Student: A tyrosine on a helix, beside a cluster of aliphatic side chains, marks this site on a Mor transcription activator domain-containing protein from Prevotellaceae. The binder is a nanobody, and both chains are numbered sequentially.

The target sequence is: MTIAEFLEKYEAVVKFMDDNHILTHDVKFVPLFNKAKEMIARGEKVAYVTSVLSDEYKITDRTVYALIKRLGTDLK

The starting nanobody is: QVQLQESGGGLVQAGGSLRLSCTYSGQISDETAMGWFRQAPGKERETVATIIFLFNEKQYADAVKGRFTISRDNAKDTVYLEMNSLKPEDTAVYYCASGSYQGLLGGSANWGQGTQVTVSS

How do they meet?

Tutor: Everything here, structures and binding outcomes alike, is predicted from modeled complexes rather than measured. That tyrosine is the target's Tyr65. In CDR2, the binder's Leu54 rests against it and the neighboring Val46, Ile68 and Lys69, while binder Phe55 covers the target's Phe33, Ala36, Lys37, Ile40 and Ile68. CDR1 reaches the target's Val46 and Tyr65, and CDR3 its Ala41 and Gly43. Each mutant of the nanobody is compared with the working design, the best so far.

Student: Do glutamine in place of Glu31, isoleucine in place of Leu54 and histidine in place of Glu57 make the binder less effective?

Tutor: Yes, it is predicted to be less effective. Glu31 hydrogen-bonds to the target's Val46 backbone and Glu57 pairs with its Lys37. The mutant gives up both negative charges and reshapes a hydrophobic contact, but with no reliable pose, the cause is unclear.

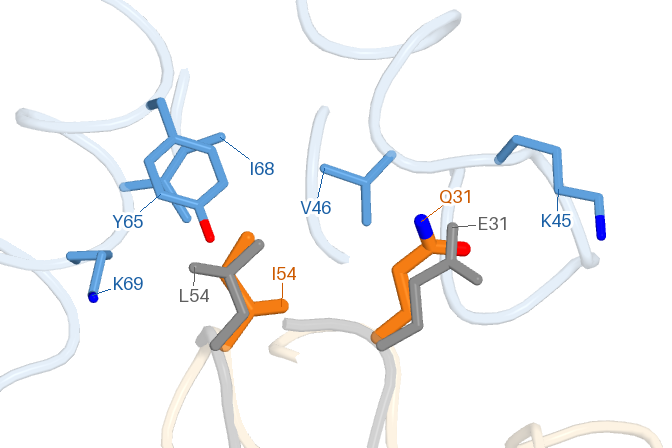
Binder Ile54 and Gln31 near target Val46 and Tyr65, with old side chains gray, new ones orange and target residues blue. Dashes in these pictures mark polar contacts in a single prediction; the text goes by what most predictions agree on, which may be fewer bonds.

Student: Which way, if any, does glutamine in place of Asn56 move binding?

Tutor: Downward, by prediction. Asn56, in CDR2, hydrogen-bonds to the target's Asp74 and Gly72 backbone. Glutamine carries the same amide farther out, yet gives no dependable complex, which suggests that reach matters here.

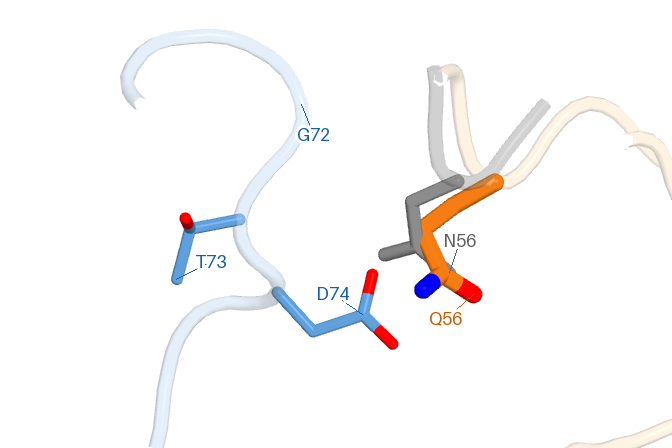
Glutamine in place of binder Asn56, near target Gly72 and Asp74.

Student: What happens with glutamine in place of Glu31 and phenylalanine in place of Leu54?

Tutor: Predicted binding deteriorates. Both positions normally touch the target's Val46, but this mutant has no convincing placement, and either mutation could be responsible.

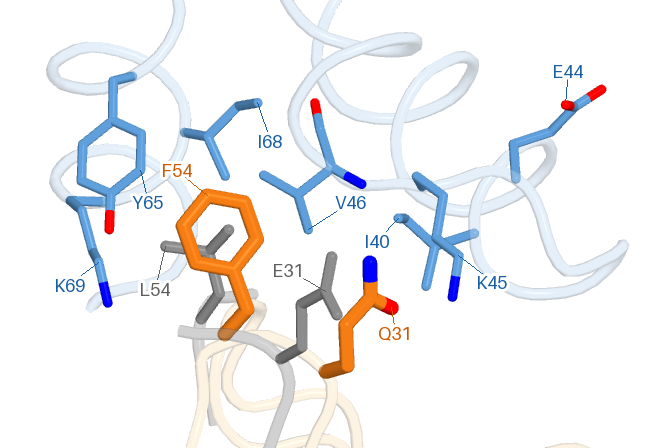
Binder Phe54 and Gln31 near target Val46, Tyr65 and Ile68.

Student: Do phenylalanine in place of Leu54 and methionine in place of Phe55 weaken the binder?

Tutor: No, it is predicted to be far more effective, and this becomes the working design. Phe54 keeps the target's Val46, Tyr65 and Ile68, adds Ile40, and makes a backbone hydrogen bond to Lys69. Met55 covers a smaller patch, the target's Phe33, Ala36 and Lys37, and binder Ile52 now meets Ile40. The ring may fill the hydrophobic cluster better while its slimmer neighbor makes room, though neither mutation is isolated.

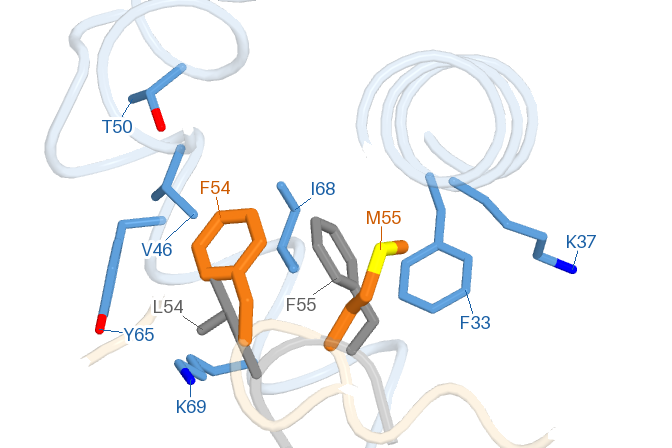
Binder Met55 and Phe54 near target Phe33, Lys37, Val46 and Tyr65.

Student: Where do serine in place of Asp30 and leucine in place of Tyr101 take binding?

Tutor: Sharply downward in the prediction, leaving no trustworthy pose. In the working design, Asp30 hydrogen-bonds to the target's Tyr65 and forms a salt bridge with Lys69, while Tyr101 rests on its Ala41. Serine cannot supply that charge, but the lost ring may matter too.

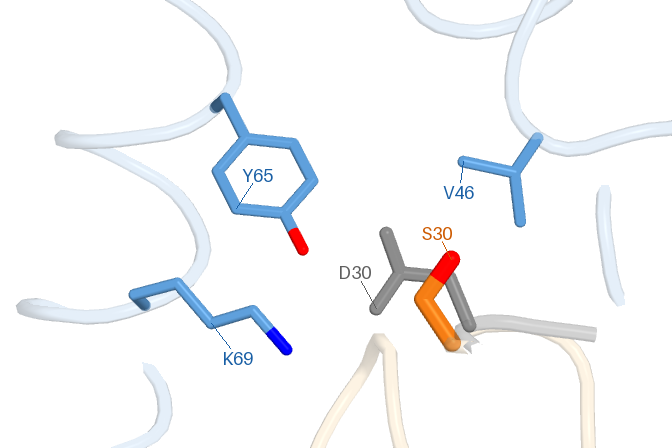
Serine in place of binder Asp30, overlaid on the earlier pose near target Tyr65 and Lys69.

Student: What about proline in place of Glu31, arginine in place of Phe53 and isoleucine in place of Phe54?

Tutor: Binding is expected to deteriorate greatly, and no clear complex emerges. Proline restricts the CDR1 backbone, arginine brings positive charge near the target's Lys69, which Phe53 only grazes, and isoleucine removes the ring from the cluster. Any of these could hurt.

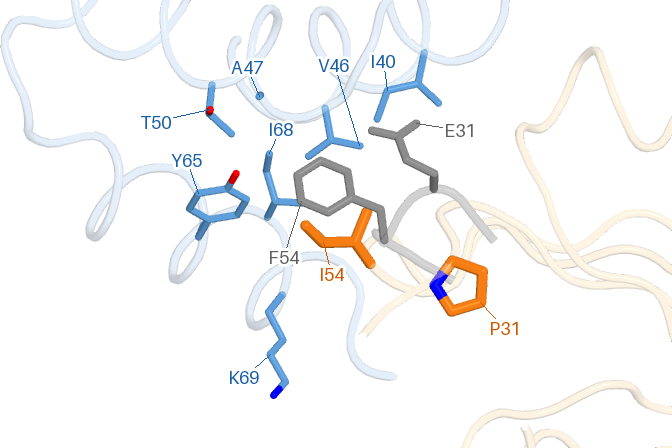
Binder Ile54 and Pro31 near target Ile40, Val46 and Tyr65.

Student: Does phenylalanine in place of Glu57 make the binder less effective?

Tutor: Yes, according to the model. The ring still lies against the target's Lys37 but cannot form glutamate's salt bridge, and Met55 gaining contact with the target's Ile40 does not compensate. An acid seems to suit this lysine better.

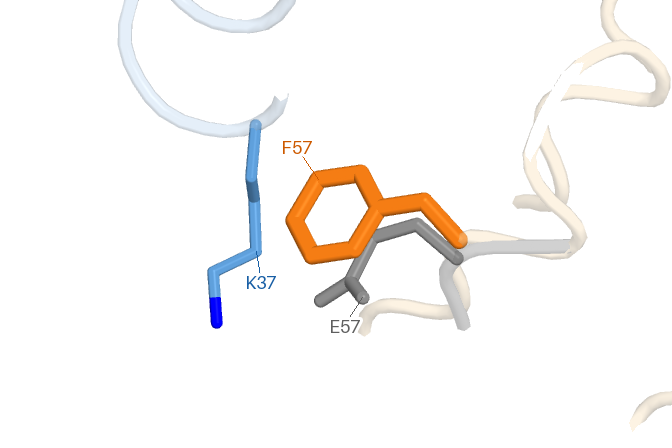
Phenylalanine in place of binder Glu57, beside target Lys37.

Student: In what direction do arginine in place of Asp30 and tyrosine in place of Phe53 move binding?

Tutor: The prediction points downward. Arg30 still touches the target's Val46 and Tyr65 but loses the hydrogen bond and salt bridge. Tyr53 finds no lasting contact, and Phe54 loses its backbone bond to the target's Lys69. Reversing the charge beside that lysine is a plausible cause.

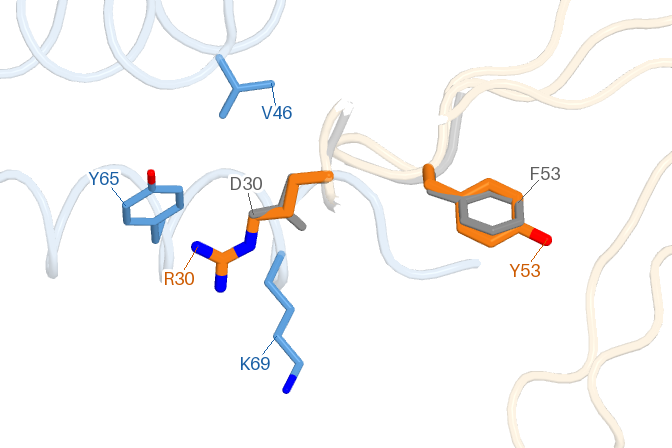
Binder Arg30 and Tyr53 near target Val46, Tyr65 and Lys69.

Student: What happens when the binder carries tyrosine in place of Phe54?

Tutor: Modeled binding deteriorates. The ring keeps its hydrophobic partners and gains a hydrogen bond to the target's Thr50, but the backbone bond to Lys69 disappears, and binder Asp30 stops packing against Tyr65. Accommodating the hydroxyl may shift the loops, costing more than the new bond returns.

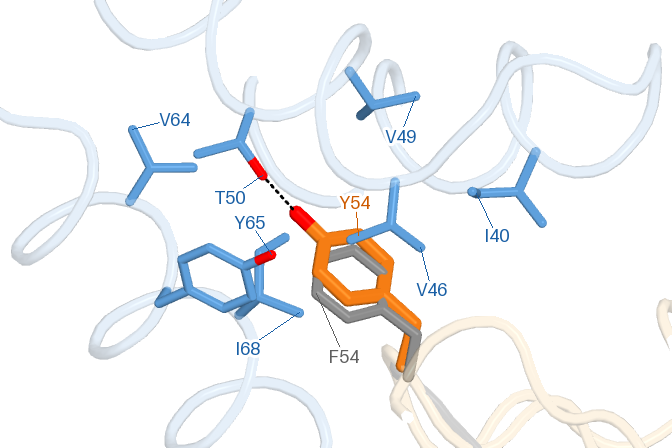
Tyrosine in place of binder Phe54, near target Val46, Thr50 and Tyr65.

Student: Do valine in place of Asp30, arginine in place of Glu31 and tryptophan in place of Tyr101 weaken the binder?

Tutor: Yes, it is predicted to be much weaker, with no credible pose. CDR1 loses both acids near the target's Lys45 and Lys69, and CDR3 brings a larger ring to its Ala41. Charge mismatch is a reasonable but unproven explanation.

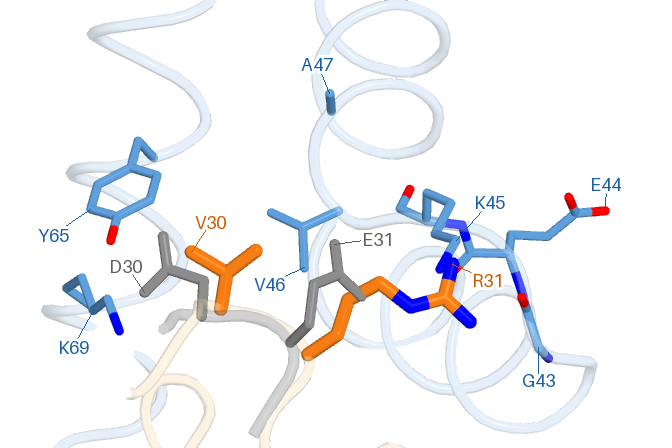
Binder Val30 and Arg31, overlaid on the earlier pose near target Lys45, Val46 and Lys69.

Student: Which way do isoleucine in place of Met55, tyrosine in place of Lys58 and isoleucine in place of Gln102 move binding?

Tutor: Far downward, as computed. Ile55 trades the target's Ala36 for Ile40, Tyr58 offers its Asp74 a hydrogen bond instead of a salt bridge, and Ile102 loses the bond to its Ala41 backbone. Phe54 also touches the target's Lys69 without its backbone bond, and Glu57 packs less against Lys37. The polar losses probably add up.

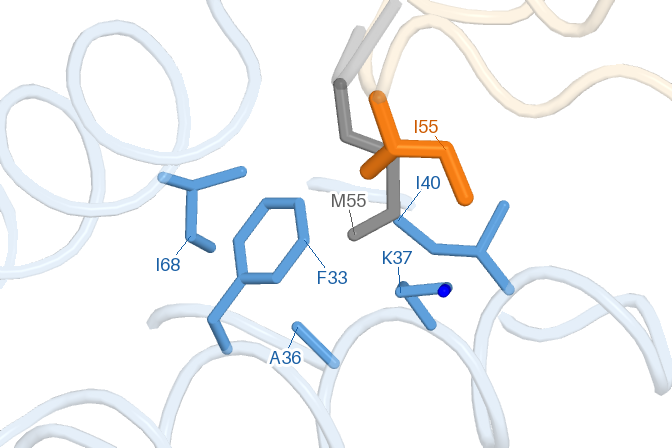
Isoleucine in place of binder Met55, near target Phe33, Lys37 and Ile40.

Student: What happens with aspartate in place of Glu31?

Tutor: Predicted binding improves, so this mutation joins the working design. Like glutamate, Asp31 touches the target's Lys45 and Val46 and hydrogen-bonds to the Val46 backbone. The contacts do not explain the gain, though a shorter acid may give up less flexibility on binding.

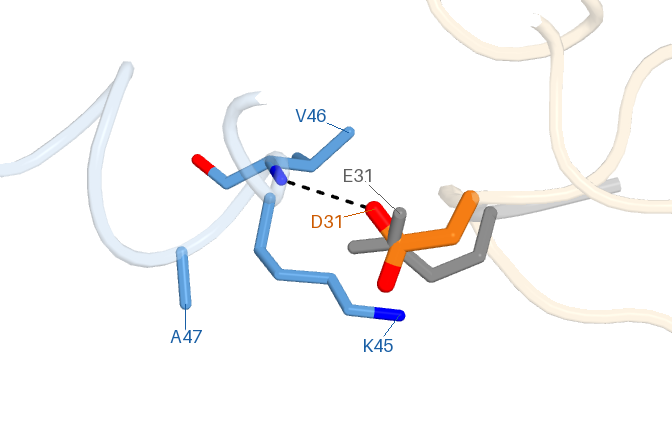
Aspartate in place of binder Glu31, beside target Lys45 and Val46.

Student: Do threonine in place of Ile52, threonine in place of Met55 and aspartate in place of Glu57 make the binder less effective?

Tutor: No, the prediction is more effective, and all are carried forward. Thr52 still touches the target's Ile40, and Thr55 its Phe33, Ala36 and Lys37. Asp57 stays against Lys37 without the salt bridge, so that bridge appears dispensable in this combination. Binder Phe53 gains a backbone hydrogen bond to the target's Lys69. Smaller side chains may let CDR2 settle better, but the credit is shared.

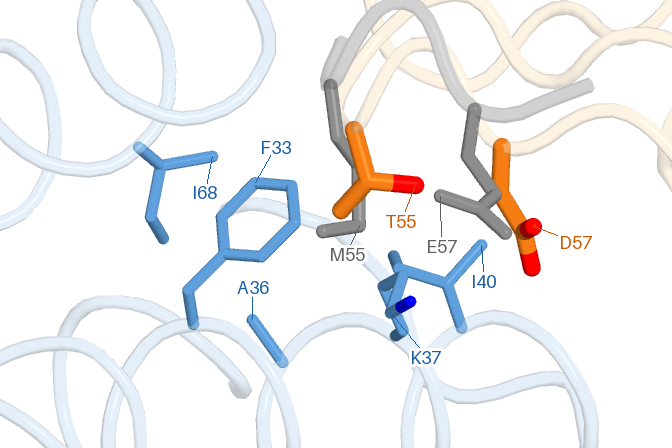
Binder Thr55 and Asp57 near target Phe33, Ala36 and Lys37.

Student: Where do tyrosine in place of Phe53 and arginine in place of Thr55 take binding?

Tutor: Steeply downward, by prediction, without a reliable complex. Arginine would put a long, positive side chain where threonine fits against the target's Phe33 and Lys37. Tyrosine might also disturb position 53's backbone bond to the target's Lys69.

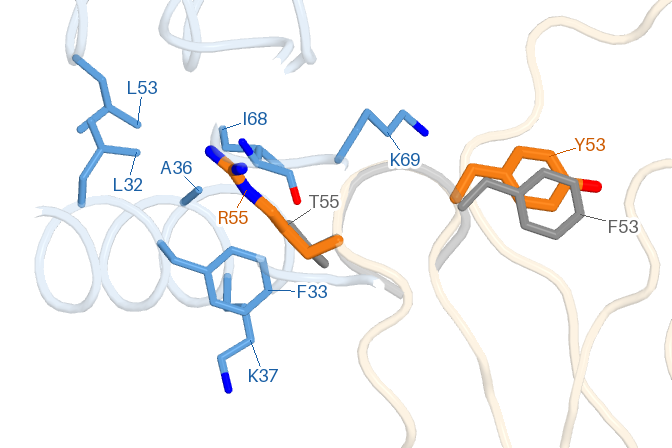
Binder Arg55 and Tyr53, overlaid on the earlier pose near target Phe33, Lys37 and Lys69.

Student: What follows from threonine in place of Phe53, isoleucine in place of Thr55 and tyrosine in place of Asn56?

Tutor: Binding is expected to deteriorate badly. Tyrosine replaces the compact amide serving the target's Gly72 and Asp74, while the residues facing its Lys69 and Phe33 also change. The pose is too uncertain to apportion blame.

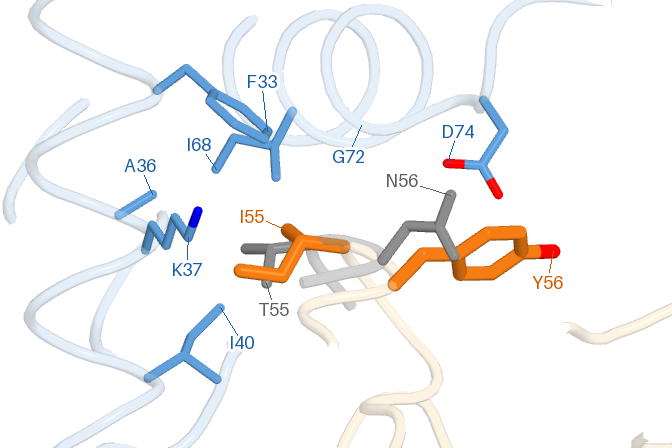
Binder Ile55 and Tyr56 near target Phe33, Gly72 and Asp74.

Student: Does arginine in place of Asn56 weaken the binder?

Tutor: Yes, in the prediction. Arg56 hydrogen-bonds to the target's backbone at Lys69 and Gly72, but loses Asp74 despite their opposite charges, and Phe53 loses its bond to Lys69. As with glutamine, a longer side chain seems to fit less well.

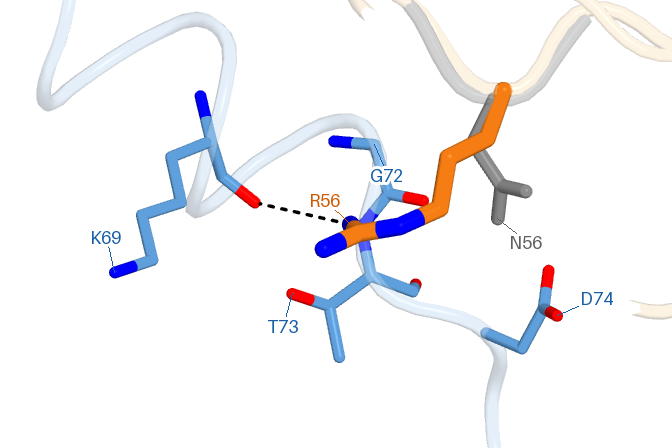
Arginine in place of binder Asn56, near target Lys69, Gly72 and Asp74.

Student: In what direction do asparagine in place of Asp30 and tryptophan in place of Phe53 move binding?

Tutor: Downward, as modeled. Asn30 keeps only the target's Val46, losing Tyr65 and Lys69, and Trp53 makes no lasting contact. Asparagine resembles aspartate in shape, which hints that charge matters, though tryptophan confounds the comparison.

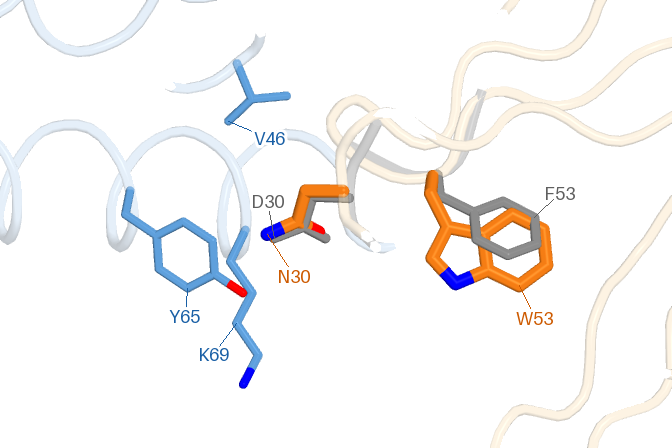
Binder Asn30 and Trp53 near target Val46, Tyr65 and Lys69.

Student: What happens with threonine in place of Ser100, lysine in place of Gln102 and lysine in place of Leu105?

Tutor: Predicted binding deteriorates greatly. Positions 100 and 105 have no stable target contact before or after, but Lys102 loses glutamine's bond to the target's Ala41 backbone and its contact with Arg42 and Gly43. Added positive charge may be unwelcome near that arginine.

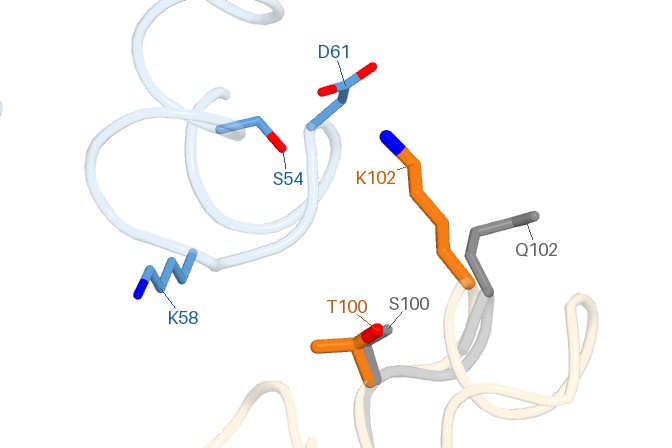
Binder Lys102 and Thr100, with the old binder overlaid on the new pose, near target Ser54, Lys58 and Asp61.

Student: Do valine in place of Phe54, isoleucine in place of Asp57 and histidine in place of Lys58 make the binder less effective?

Tutor: Yes, it is predicted to be far less effective. Val54 no longer reaches the target's Ile40 or Ile68, Ile57 still touches its Lys37, and His58 only brushes its Asp74. Although Thr55 gains the target's Ile40, Asp30 and Phe53 lose their bonds to Lys69, and Asp31 packs less against Val46. An underfilled cluster and lost charge pairs may together loosen the interface.

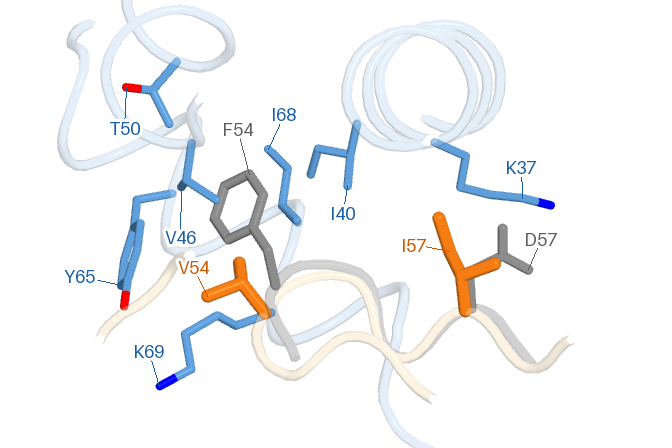
Binder Val54 and Ile57 near target Lys37, Ile40, Val46 and Tyr65.

Student: Which design is best overall?

Tutor: The one carrying Asp31, Thr52, Phe54, Thr55 and Asp57. It is predicted to bind far better than the start, with a confidently modeled interface.

Its sequence is: QVQLQESGGGLVQAGGSLRLSCTYSGQISDDTAMGWFRQAPGKERETVATITFFTNDKQYADAVKGRFTISRDNAKDTVYLEMNSLKPEDTAVYYCASGSYQGLLGGSANWGQGTQVTVSS

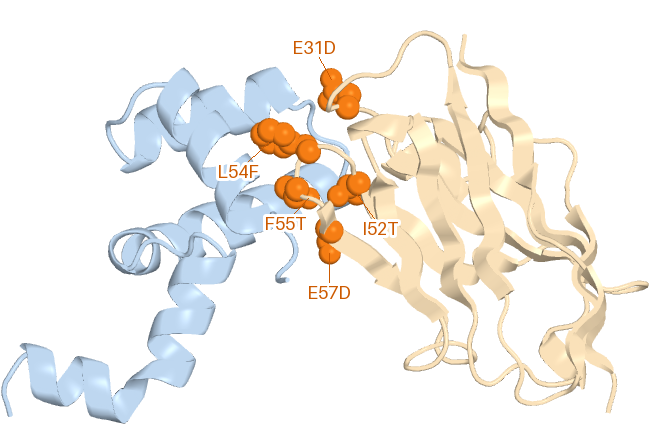
The whole final complex, with the target pale blue, the binder pale orange and side chains that differ from the start as orange spheres.

Student: What does this target want from a binder?

Tutor: The predictions favor phenylalanine at binder position 54, against the target's Ile40, Val46, Tyr65 and Ile68, alongside compact threonines at 52 and 55 and an acid at 57. Around that core they favor Asp30 for the target's Tyr65 and Lys69, Asp31 for its Val46 backbone, and Phe53 with its backbone bond to Lys69. Binder Asn56 and Lys58 hold the target's Asp74, while Tyr101 and Gln102 meet its Ala41.

The clearest things to avoid, since single mutations lower predicted binding, are a hydroxyl on the ring at 54, a longer side chain at 56 and phenylalanine at 57. Combined mutations also argue, less directly, against removing the CDR1 acids, shrinking position 54 or bringing positive charge toward the target's lysines and Arg42.